Editing an antibody against a PepSY domain protein

The target, a PepSY domain-containing protein from Alphaproteobacteria: MRNVLIAAAALGLLATPTMVQAQDPVTEEQAISIAERHGMVRLKDVDREDYGWEVEGWTADGREIEVEINHDGTVREIDIDDD

The starting antibody Fv: VH: QVQLVQSGAEVKKPGSSVKVSCKASGGDFKYYTYGWVRQAPGQGLEWVGSVFAIINSPNYARKFQGRVTITADKSSNIAYMELTSLRFEDTAVYYCAREGDEDEGKKKMSLGLYMDVWGQGTTVTVSS VL: QSALTQPPSASGSPGQSVTISCTGTYNDFDPFYYVSWYQQHAGKVPKLMIFEDTNRASGVPDRFSGSKSGNTASLTVSGLQAEDEADYYCSSEDLAQKTDVFGGGTKLTVL

In silico complex, binder last:
Amino acid sequence: MRNVLIAAAALGLLATPTMVQAQDPVTEEQAISIAERHGMVRLKDVDREDYGWEVEGWTADGREIEVEINHDGTVREIDIDDD
Amino acid sequence: QVQLVQSGAEVKKPGSSVKVSCKASGGDFKYYTYGWVRQAPGQGLEWVGSVFAIINSPNYARKFQGRVTITADKSSNIAYMELTSLRFEDTAVYYCAREGDEDEGKKKMSLGLYMDVWGQGTTVTVSS
Amino acid sequence: QSALTQPPSASGSPGQSVTISCTGTYNDFDPFYYVSWYQQHAGKVPKLMIFEDTNRASGVPDRFSGSKSGNTASLTVSGLQAEDEADYYCSSEDLAQKTDVFGGGTKLTVL
């Protein structure tokens, strides 16, 4: 005779909400990827800063771009060289 | 002094695949782009593609799109090029090269693309 | 489709100057399409000679010089020496597409 386990499985599913994970600070790799999503096509330099990361590079038309990225991954500032 | 050491020669049949490795030593692997250039017997240099190692972001020559996969493994400092559906005309020496840093040892790249360090080459022969 | 066009051969006697051209046929060389030059002795791996149009790579003698004007880049070898006999390739980047191209190569013979 088989026991019915459906009620226990249903409770387990209801009791396991999607885990909210605390945000780790963005990594150097993640910061570079964020800069590429904002128009950087080639990396020049990347520096750790108190707020997060400063990523410098070039846009597709050869202008210098600087992307400042907070520890939470939000963009703090974007500056494109006007010559 | 960065050195690039490639895997050994390969003999392959038409329609098969080859995967060539390129191990970097003496530099900061992840901050560079690694290019792949081939040279068929008696022919000139032909760019195949490249990969920006830190984000594993490849770019391919249009001629090879759909047949080539270029990757970087930051944990081992190895770049790879895999070429599929091999043809007789794929017979060549395949070079890996590091792009863009005459100022050595820095994570800065130059705007211009140039290959300052070359591997020894890997001969791939496609034969029946 | 266009590659960079180089003459297939060039020659000179020891002590002379030789200039090798590299012409883009479909692209305008703008300030963001840098040209580099590579030397390859027979059976050897290529070696970077000139990068970013005019800069000599580390250890390259000053008798090698690069220039670019309009749609043509040039490599000049002055004071030609026997060891300069090699194949020479130009290369250029399409920054927007993140791709490279090589010229067809020039065989330099020292007479």

The site spans an acidic helix (E28, E29, I32, E36), a strand running from V41 to V46, and a patch from W58 to G62. Antibody residues carry H: or L: for the heavy or light chain and are numbered sequentially along each; target residues have no prefix.

All structures and binding changes here come from computation, with nothing measured in the lab. Each mutant is built from and compared with the reference, the best design so far.

Q: H:F52 in CDR-H2 rests on L43, while H:S57 grazes E36 and H:G100 grazes R42. What impact do H:F52Y, H:S57A and H:G100Y together have on binding strength?

A: Predicted strength drops sharply. No reliable pose emerges, and the blame cannot be assigned to any one edit.

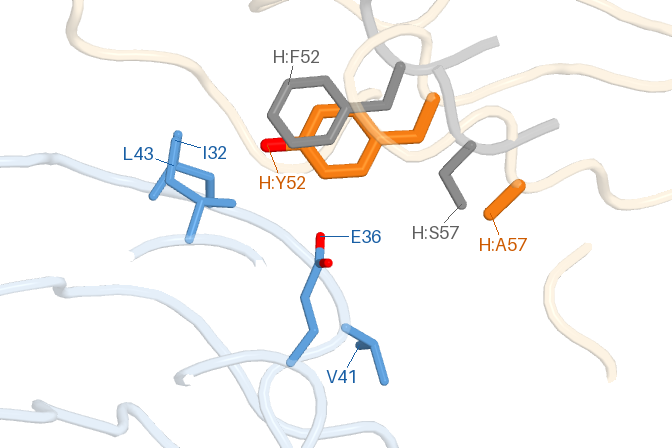
H:F52Y and H:S57A near I32, E36, V41 and L43, with old side chains gray, new ones orange and target residues blue. In every panel, a dashed line is a polar contact in that particular model; the description keeps to bonds found in a majority of the models.

Q: In which direction does H:F52V alone, at that L43 contact, push binding?

A: Steeply downward in the prediction, with no dependable pose. Valine is probably too short to replace the ring against L43.

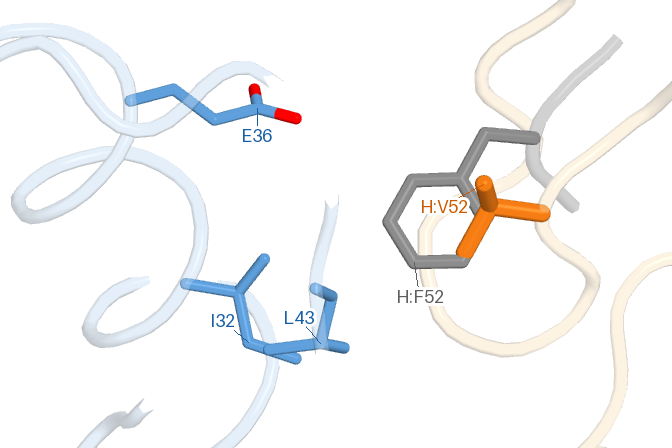
H:F52V near I32, E36 and L43.

Q: H:L111 in CDR-H3 lies against W58. Should I expect H:L111P to leave binding intact, or change it?

A: Expect a change for the better, and this mutant becomes the reference. Proline keeps the W58 contact and adds a backbone hydrogen bond to R42, while L:A96 settles against A60. The proline ring may hold the loop in a shape that suits both W58 and R42.

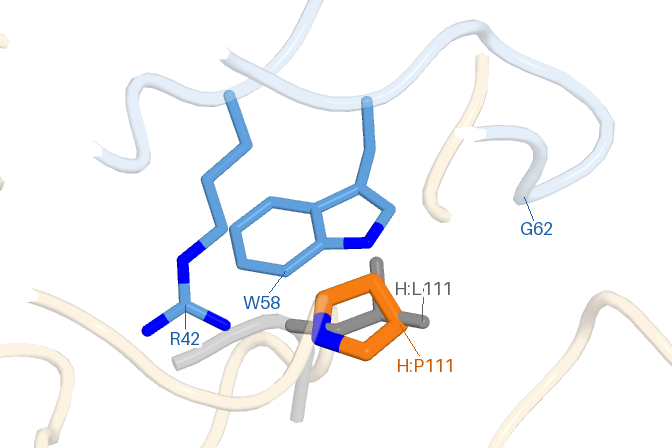
H:L111P with R42, W58 and G62.

Q: H:E99 in CDR-H3 only brushes R42. Does the H:E99Y mutant bind more tightly than the reference?

A: No, predicted binding is far weaker, and the pose is uncertain. Losing an acid near R42, or crowding the base of the loop, could be responsible.

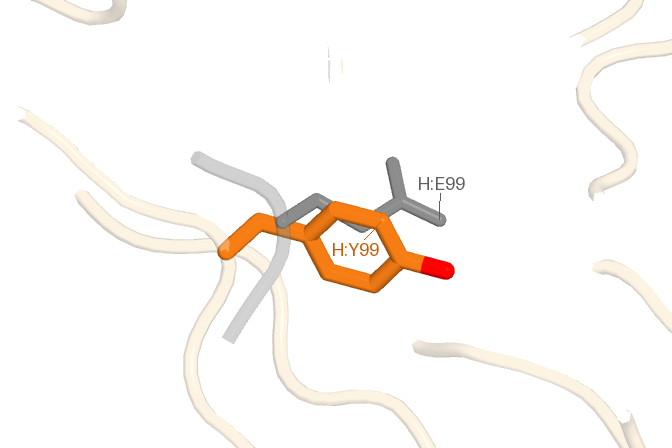
H:E99Y, with no target residue close enough to draw.

Q: H:P111 touches W58 and hydrogen-bonds to R42 through its backbone. How does H:P111I affect binding strength?

A: Modelled strength decreases, and no convincing pose is found. Isoleucine is hydrophobic too, so what is missing may be proline's constraint on the backbone.

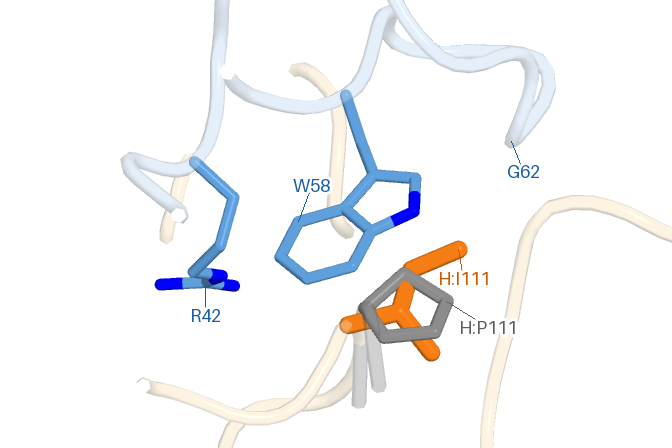
H:P111I with R42, W58 and G62.

Q: L:L95 in CDR-L3 sits against V41 and R42. Which way does L:L95V push binding?

A: Far downward, by prediction, leaving the placement unresolved. The shorter side chain probably cannot fill the space beside the strand.

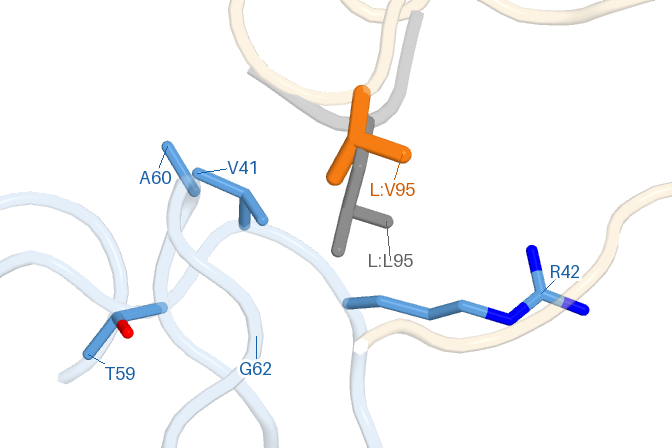
L:L95V among V41, R42, T59, A60 and G62.

Q: Back at the proline that meets W58 and R42, should I expect H:P111V to preserve binding or change it?

A: Expect a large change for the worse, without a trustworthy pose. Valine and isoleucine both branch close to the backbone, which may suit this loop poorly.

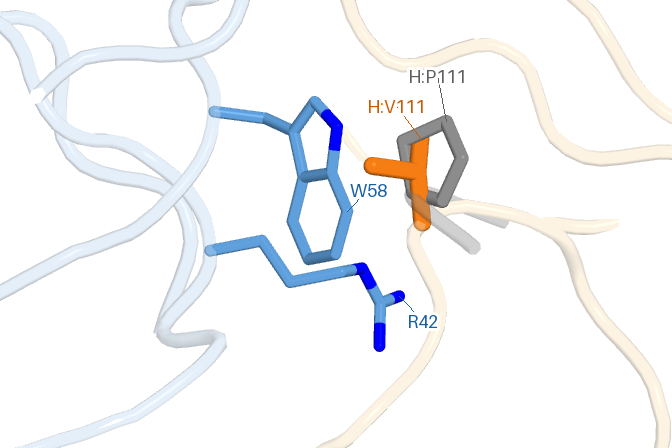
H:P111V with R42 and W58.

Q: H:S110 lightly touches R42 and W58. Does the H:S110T mutant bind more tightly?

A: No, computed binding is weaker. Threonine makes the same light contacts, but H:P111 loses its bond to R42, H:K107 leaves D45 and L:L95 leaves V41. The added methyl may nudge the loop out of position.

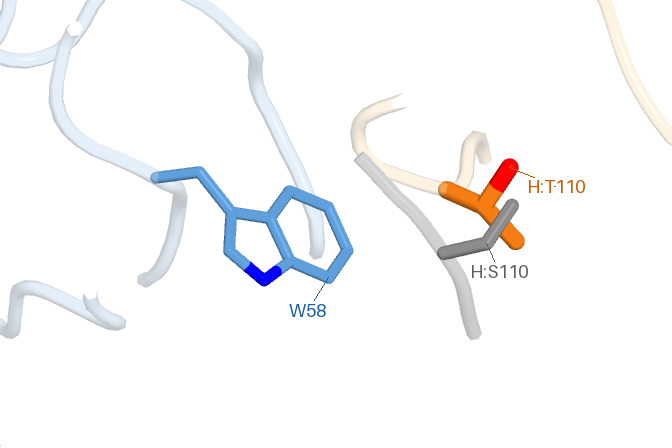
H:S110T beside W58.

Q: The backbone of H:G112 hydrogen-bonds to R42. L:K98 forms a salt bridge with E36, lies on V41 and bonds to its backbone. What is the impact of H:G112N with L:K98R?

A: Predicted strength increases greatly, and both edits enter the reference. Arginine keeps the lysine's contacts and also bonds to the M40 backbone, plausibly because its broad guanidinium group can serve several acceptors. Asparagine only skims R42. Elsewhere, L:E93 gains a salt bridge with R42, H:I55 meets E29 and H:K108 meets K44, while L:A96 leaves A60. Neither edit is tested alone, so the credit stays with the pair.

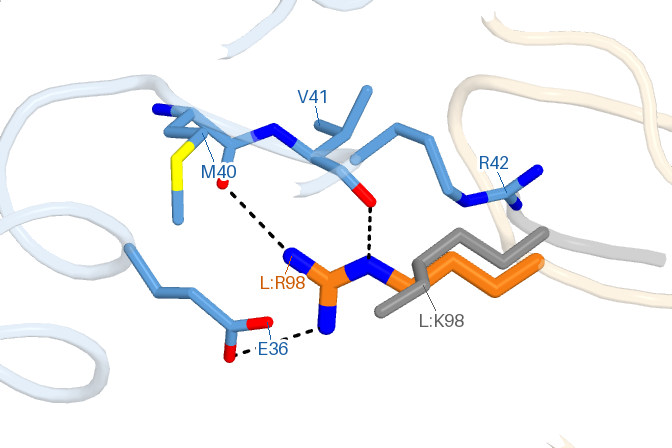
L:K98R with E36, M40, V41 and R42.

Q: H:I54 covers E28 and I32, H:I55 covers E29, I32 and E36, and H:P111 meets R42 and W58. In which direction do H:I54Y, H:I55K and H:P111H push binding?

A: Sharply downward in the model, which finds no secure pose. Lysine might seem suited to an acidic helix, but the isoleucines also shield nonpolar I32. Losing the proline could equally explain the fall.

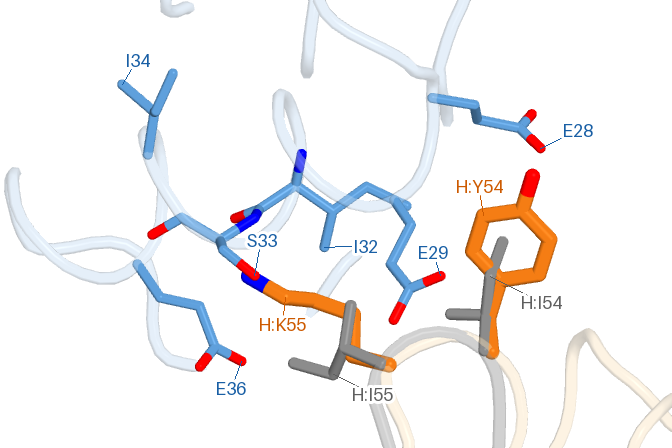
H:I54Y and H:I55K laid onto the earlier design's pose, near E28, E29, I32, S33 and E36.

Q: H:I55 lies along the helix, and L:E93 pairs with R42. Should I expect H:I55A with L:E93P to leave binding intact?

A: No, expect it to be much worse, with the pose in doubt. The mutant gives up both nonpolar bulk and a charge partner for R42, and either could matter.

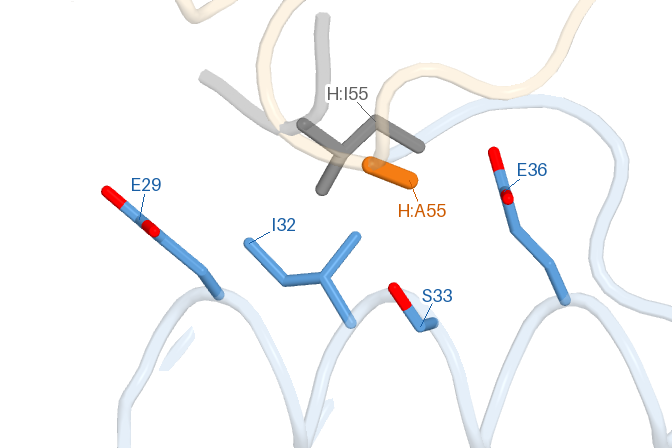
H:I55A facing E29, I32, S33 and E36.

Q: In the present reference, H:E99 has no steady target contact. Does H:E99Y give tighter binding in this setting?

A: No, the prediction is far weaker. Tyrosine makes no lasting contact either, but H:K106 loses its hydrogen bond to the V46 backbone, and H:K108 comes off K44 and W58. Both results for this edit suggest that the glutamate supports the shape of CDR-H3.

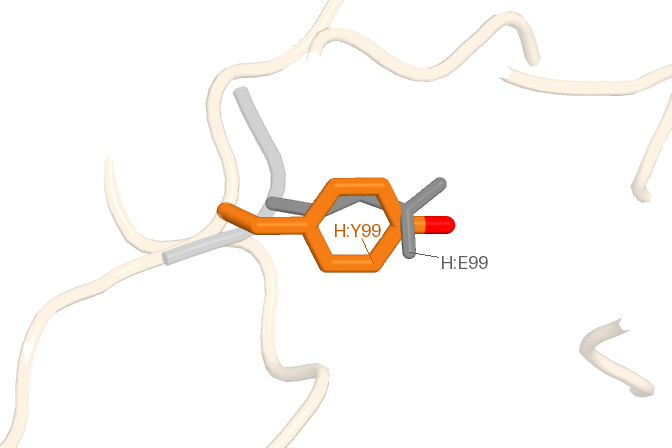
H:E99Y, with no target residue within drawing range.

Q: L:P31 in CDR-L1 makes no lasting contact with the target. What does L:P31K do to binding strength?

A: Predicted strength is about the same, so the reference stands. Lysine also finds no steady partner, which probably explains the indifference.

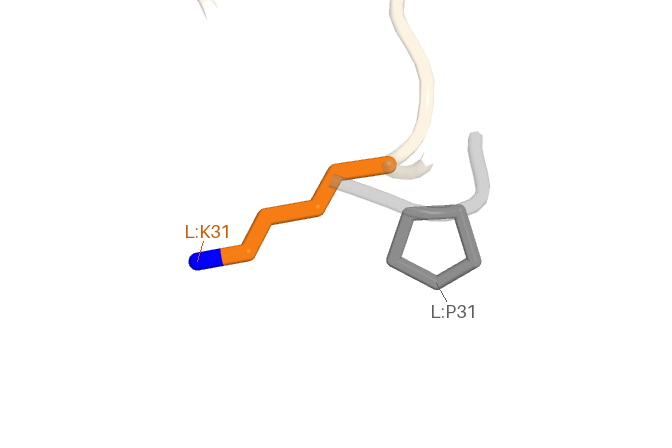
L:P31K, with no target residue near enough to show.

Q: H:K108 lies against K44 and W58 and shares a backbone hydrogen bond with K44. Which way does H:K108G push binding?

A: Downward, as modelled. Glycine merely grazes W58, and H:K106 and H:K107 lose their hold on V46 and D45. Lysine's long aliphatic stem probably provides packing that steadies this stretch along the strand.

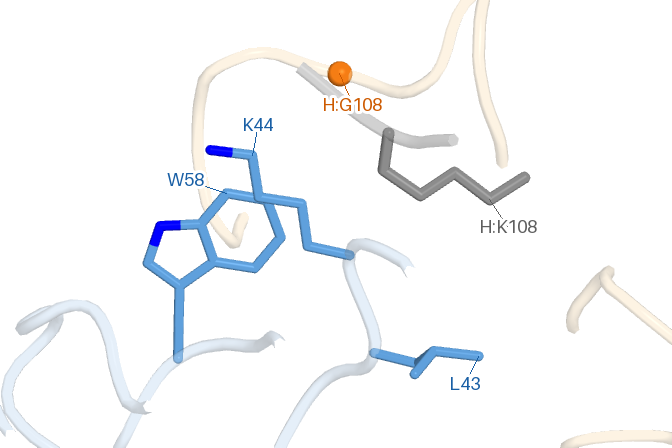
H:K108G near L43, K44 and W58.

Q: H:S57 grazes E36, H:K106 touches V46 and bonds to its backbone, and L:P31 has no steady partner. Should I expect H:S57R, H:K106P and L:P31K to change binding?

A: Yes, the predicted change is for the better, and all three are carried forward. Arginine reaches E36 to form a salt bridge. Proline gives up V46 and only brushes K44, while lysine brushes D83. Since L:P31K alone made little difference, the new bridge or a stiffer loop seems a likelier cause, though neither is isolated.

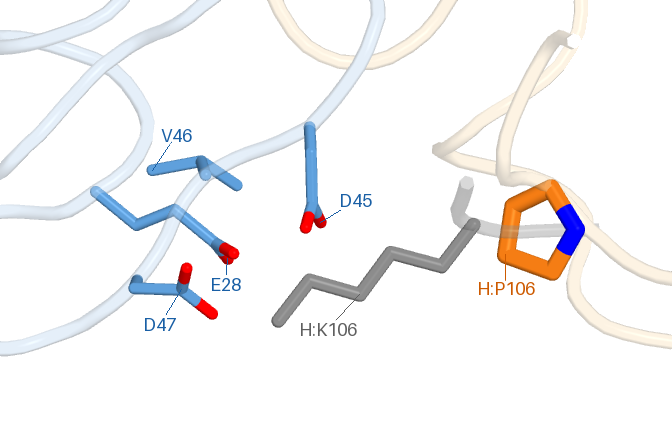
H:K106P with E28, D45, V46 and D47.

Q: H:P111 meets R42 and W58, L:F32 rests on G62, and L:E93 pairs with R42. Does a mutant with H:P111L, L:F32L and L:E93L bind more tightly?

A: No, computed binding is far weaker, and no pose is well supported. Restoring leucine at H:111 undoes an earlier gain, but losing the aromatic ring or the acid may add to the damage.

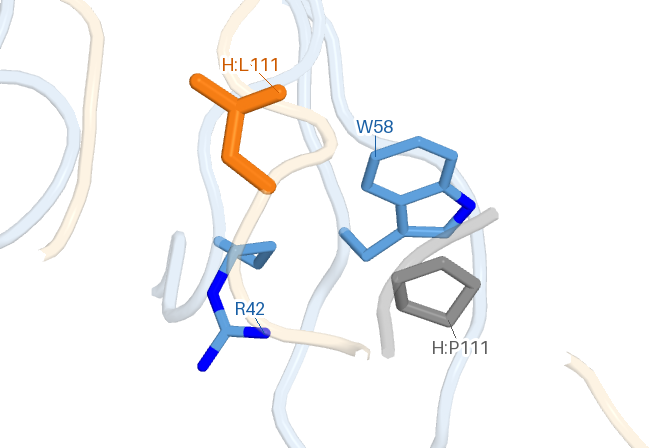
H:P111L laid onto the earlier design's pose, beside R42 and W58.

Q: H:Y31 in CDR-H1 touches and hydrogen-bonds to E28, H:K108 lies on W58, and H:S110 grazes W58. What is the impact of H:Y31F, H:K108Q and H:S110N?

A: Predicted strength decreases greatly, and the pose shifts. Phenylalanine sits on V46 instead, glutamine only skims L43, K44 and W58, and asparagine still grazes W58. H:I54 also leaves E29. Removing the tyrosine hydroxyl may release an anchor on the helix, though the other two positions have already proved sensitive.

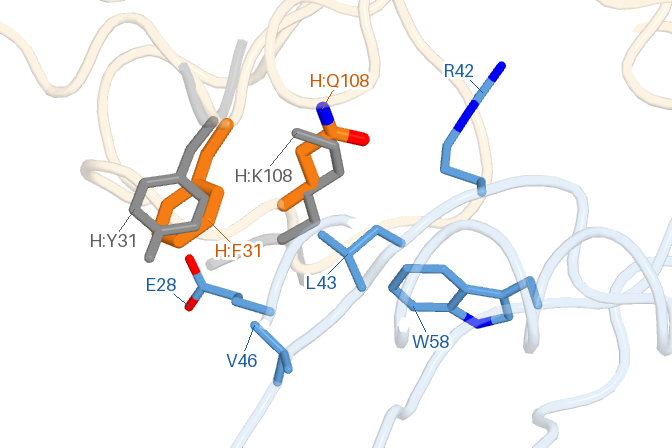
H:Y31F and H:K108Q with E28, R42, L43, V46 and W58.

Q: H:I55 covers E29 and I32, H:N112 skims R42, and H:L113 lies against R42. In which direction do H:I55T, H:N112D and H:L113M push binding?

A: Strongly downward in the prediction. Threonine retains only I32, aspartate gains no salt bridge with R42, and methionine keeps the leucine's contact. L:R98 loses its bonds to E36 and the M40 backbone. Thinner packing on the helix may contribute, but the edits cannot be separated.

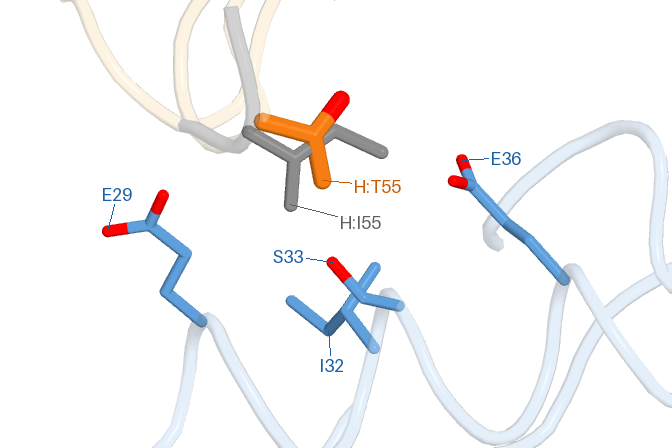
H:I55T facing E29, I32, S33 and E36.

The best design overall carries H:S57R, H:K106P, H:L111P, H:G112N, L:P31K and L:K98R. It has a confidently modelled interface and is predicted to bind far better than the start.

Its sequence: VH: QVQLVQSGAEVKKPGSSVKVSCKASGGDFKYYTYGWVRQAPGQGLEWVGSVFAIINRPNYARKFQGRVTITADKSSNIAYMELTSLRFEDTAVYYCAREGDEDEGPKKMSPNLYMDVWGQGTTVTVSS VL: QSALTQPPSASGSPGQSVTISCTGTYNDFDKFYYVSWYQQHAGKVPKLMIFEDTNRASGVPDRFSGSKSGNTASLTVSGLQAEDEADYYCSSEDLAQRTDVFGGGTKLTVL

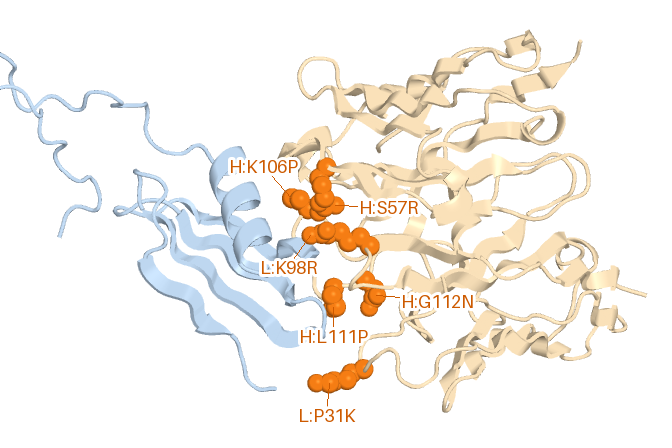
The final complex, with the target pale blue, the binder pale orange and side chains that differ from the start as orange spheres.

On the helix, the predictions favor positive charges around a nonpolar core. H:K30, H:K74 and the arginines H:R57 and L:R98 pair with E28, E29 and E36, the H:Y31 hydroxyl bonds to E28, and H:I54 and H:I55 cover I32. L:R98 also bonds to the backbone of M40 and V41.

Along the strand, they favor a large aromatic at H:52 against L43, leucine at L:95 against V41, and lysine at H:107 opposite D45. R42 is best surrounded by the acid L:E93, the nonpolar H:L113 and the backbone of H:P111. That proline and the long side chain of H:K108 cover W58, with L:F32 nearby on G62.

The predictions argue against shortening the packing side chains, putting beta-branched residues at H:110 or H:111, and replacing H:E99 with tyrosine, even though that position makes little contact with the target.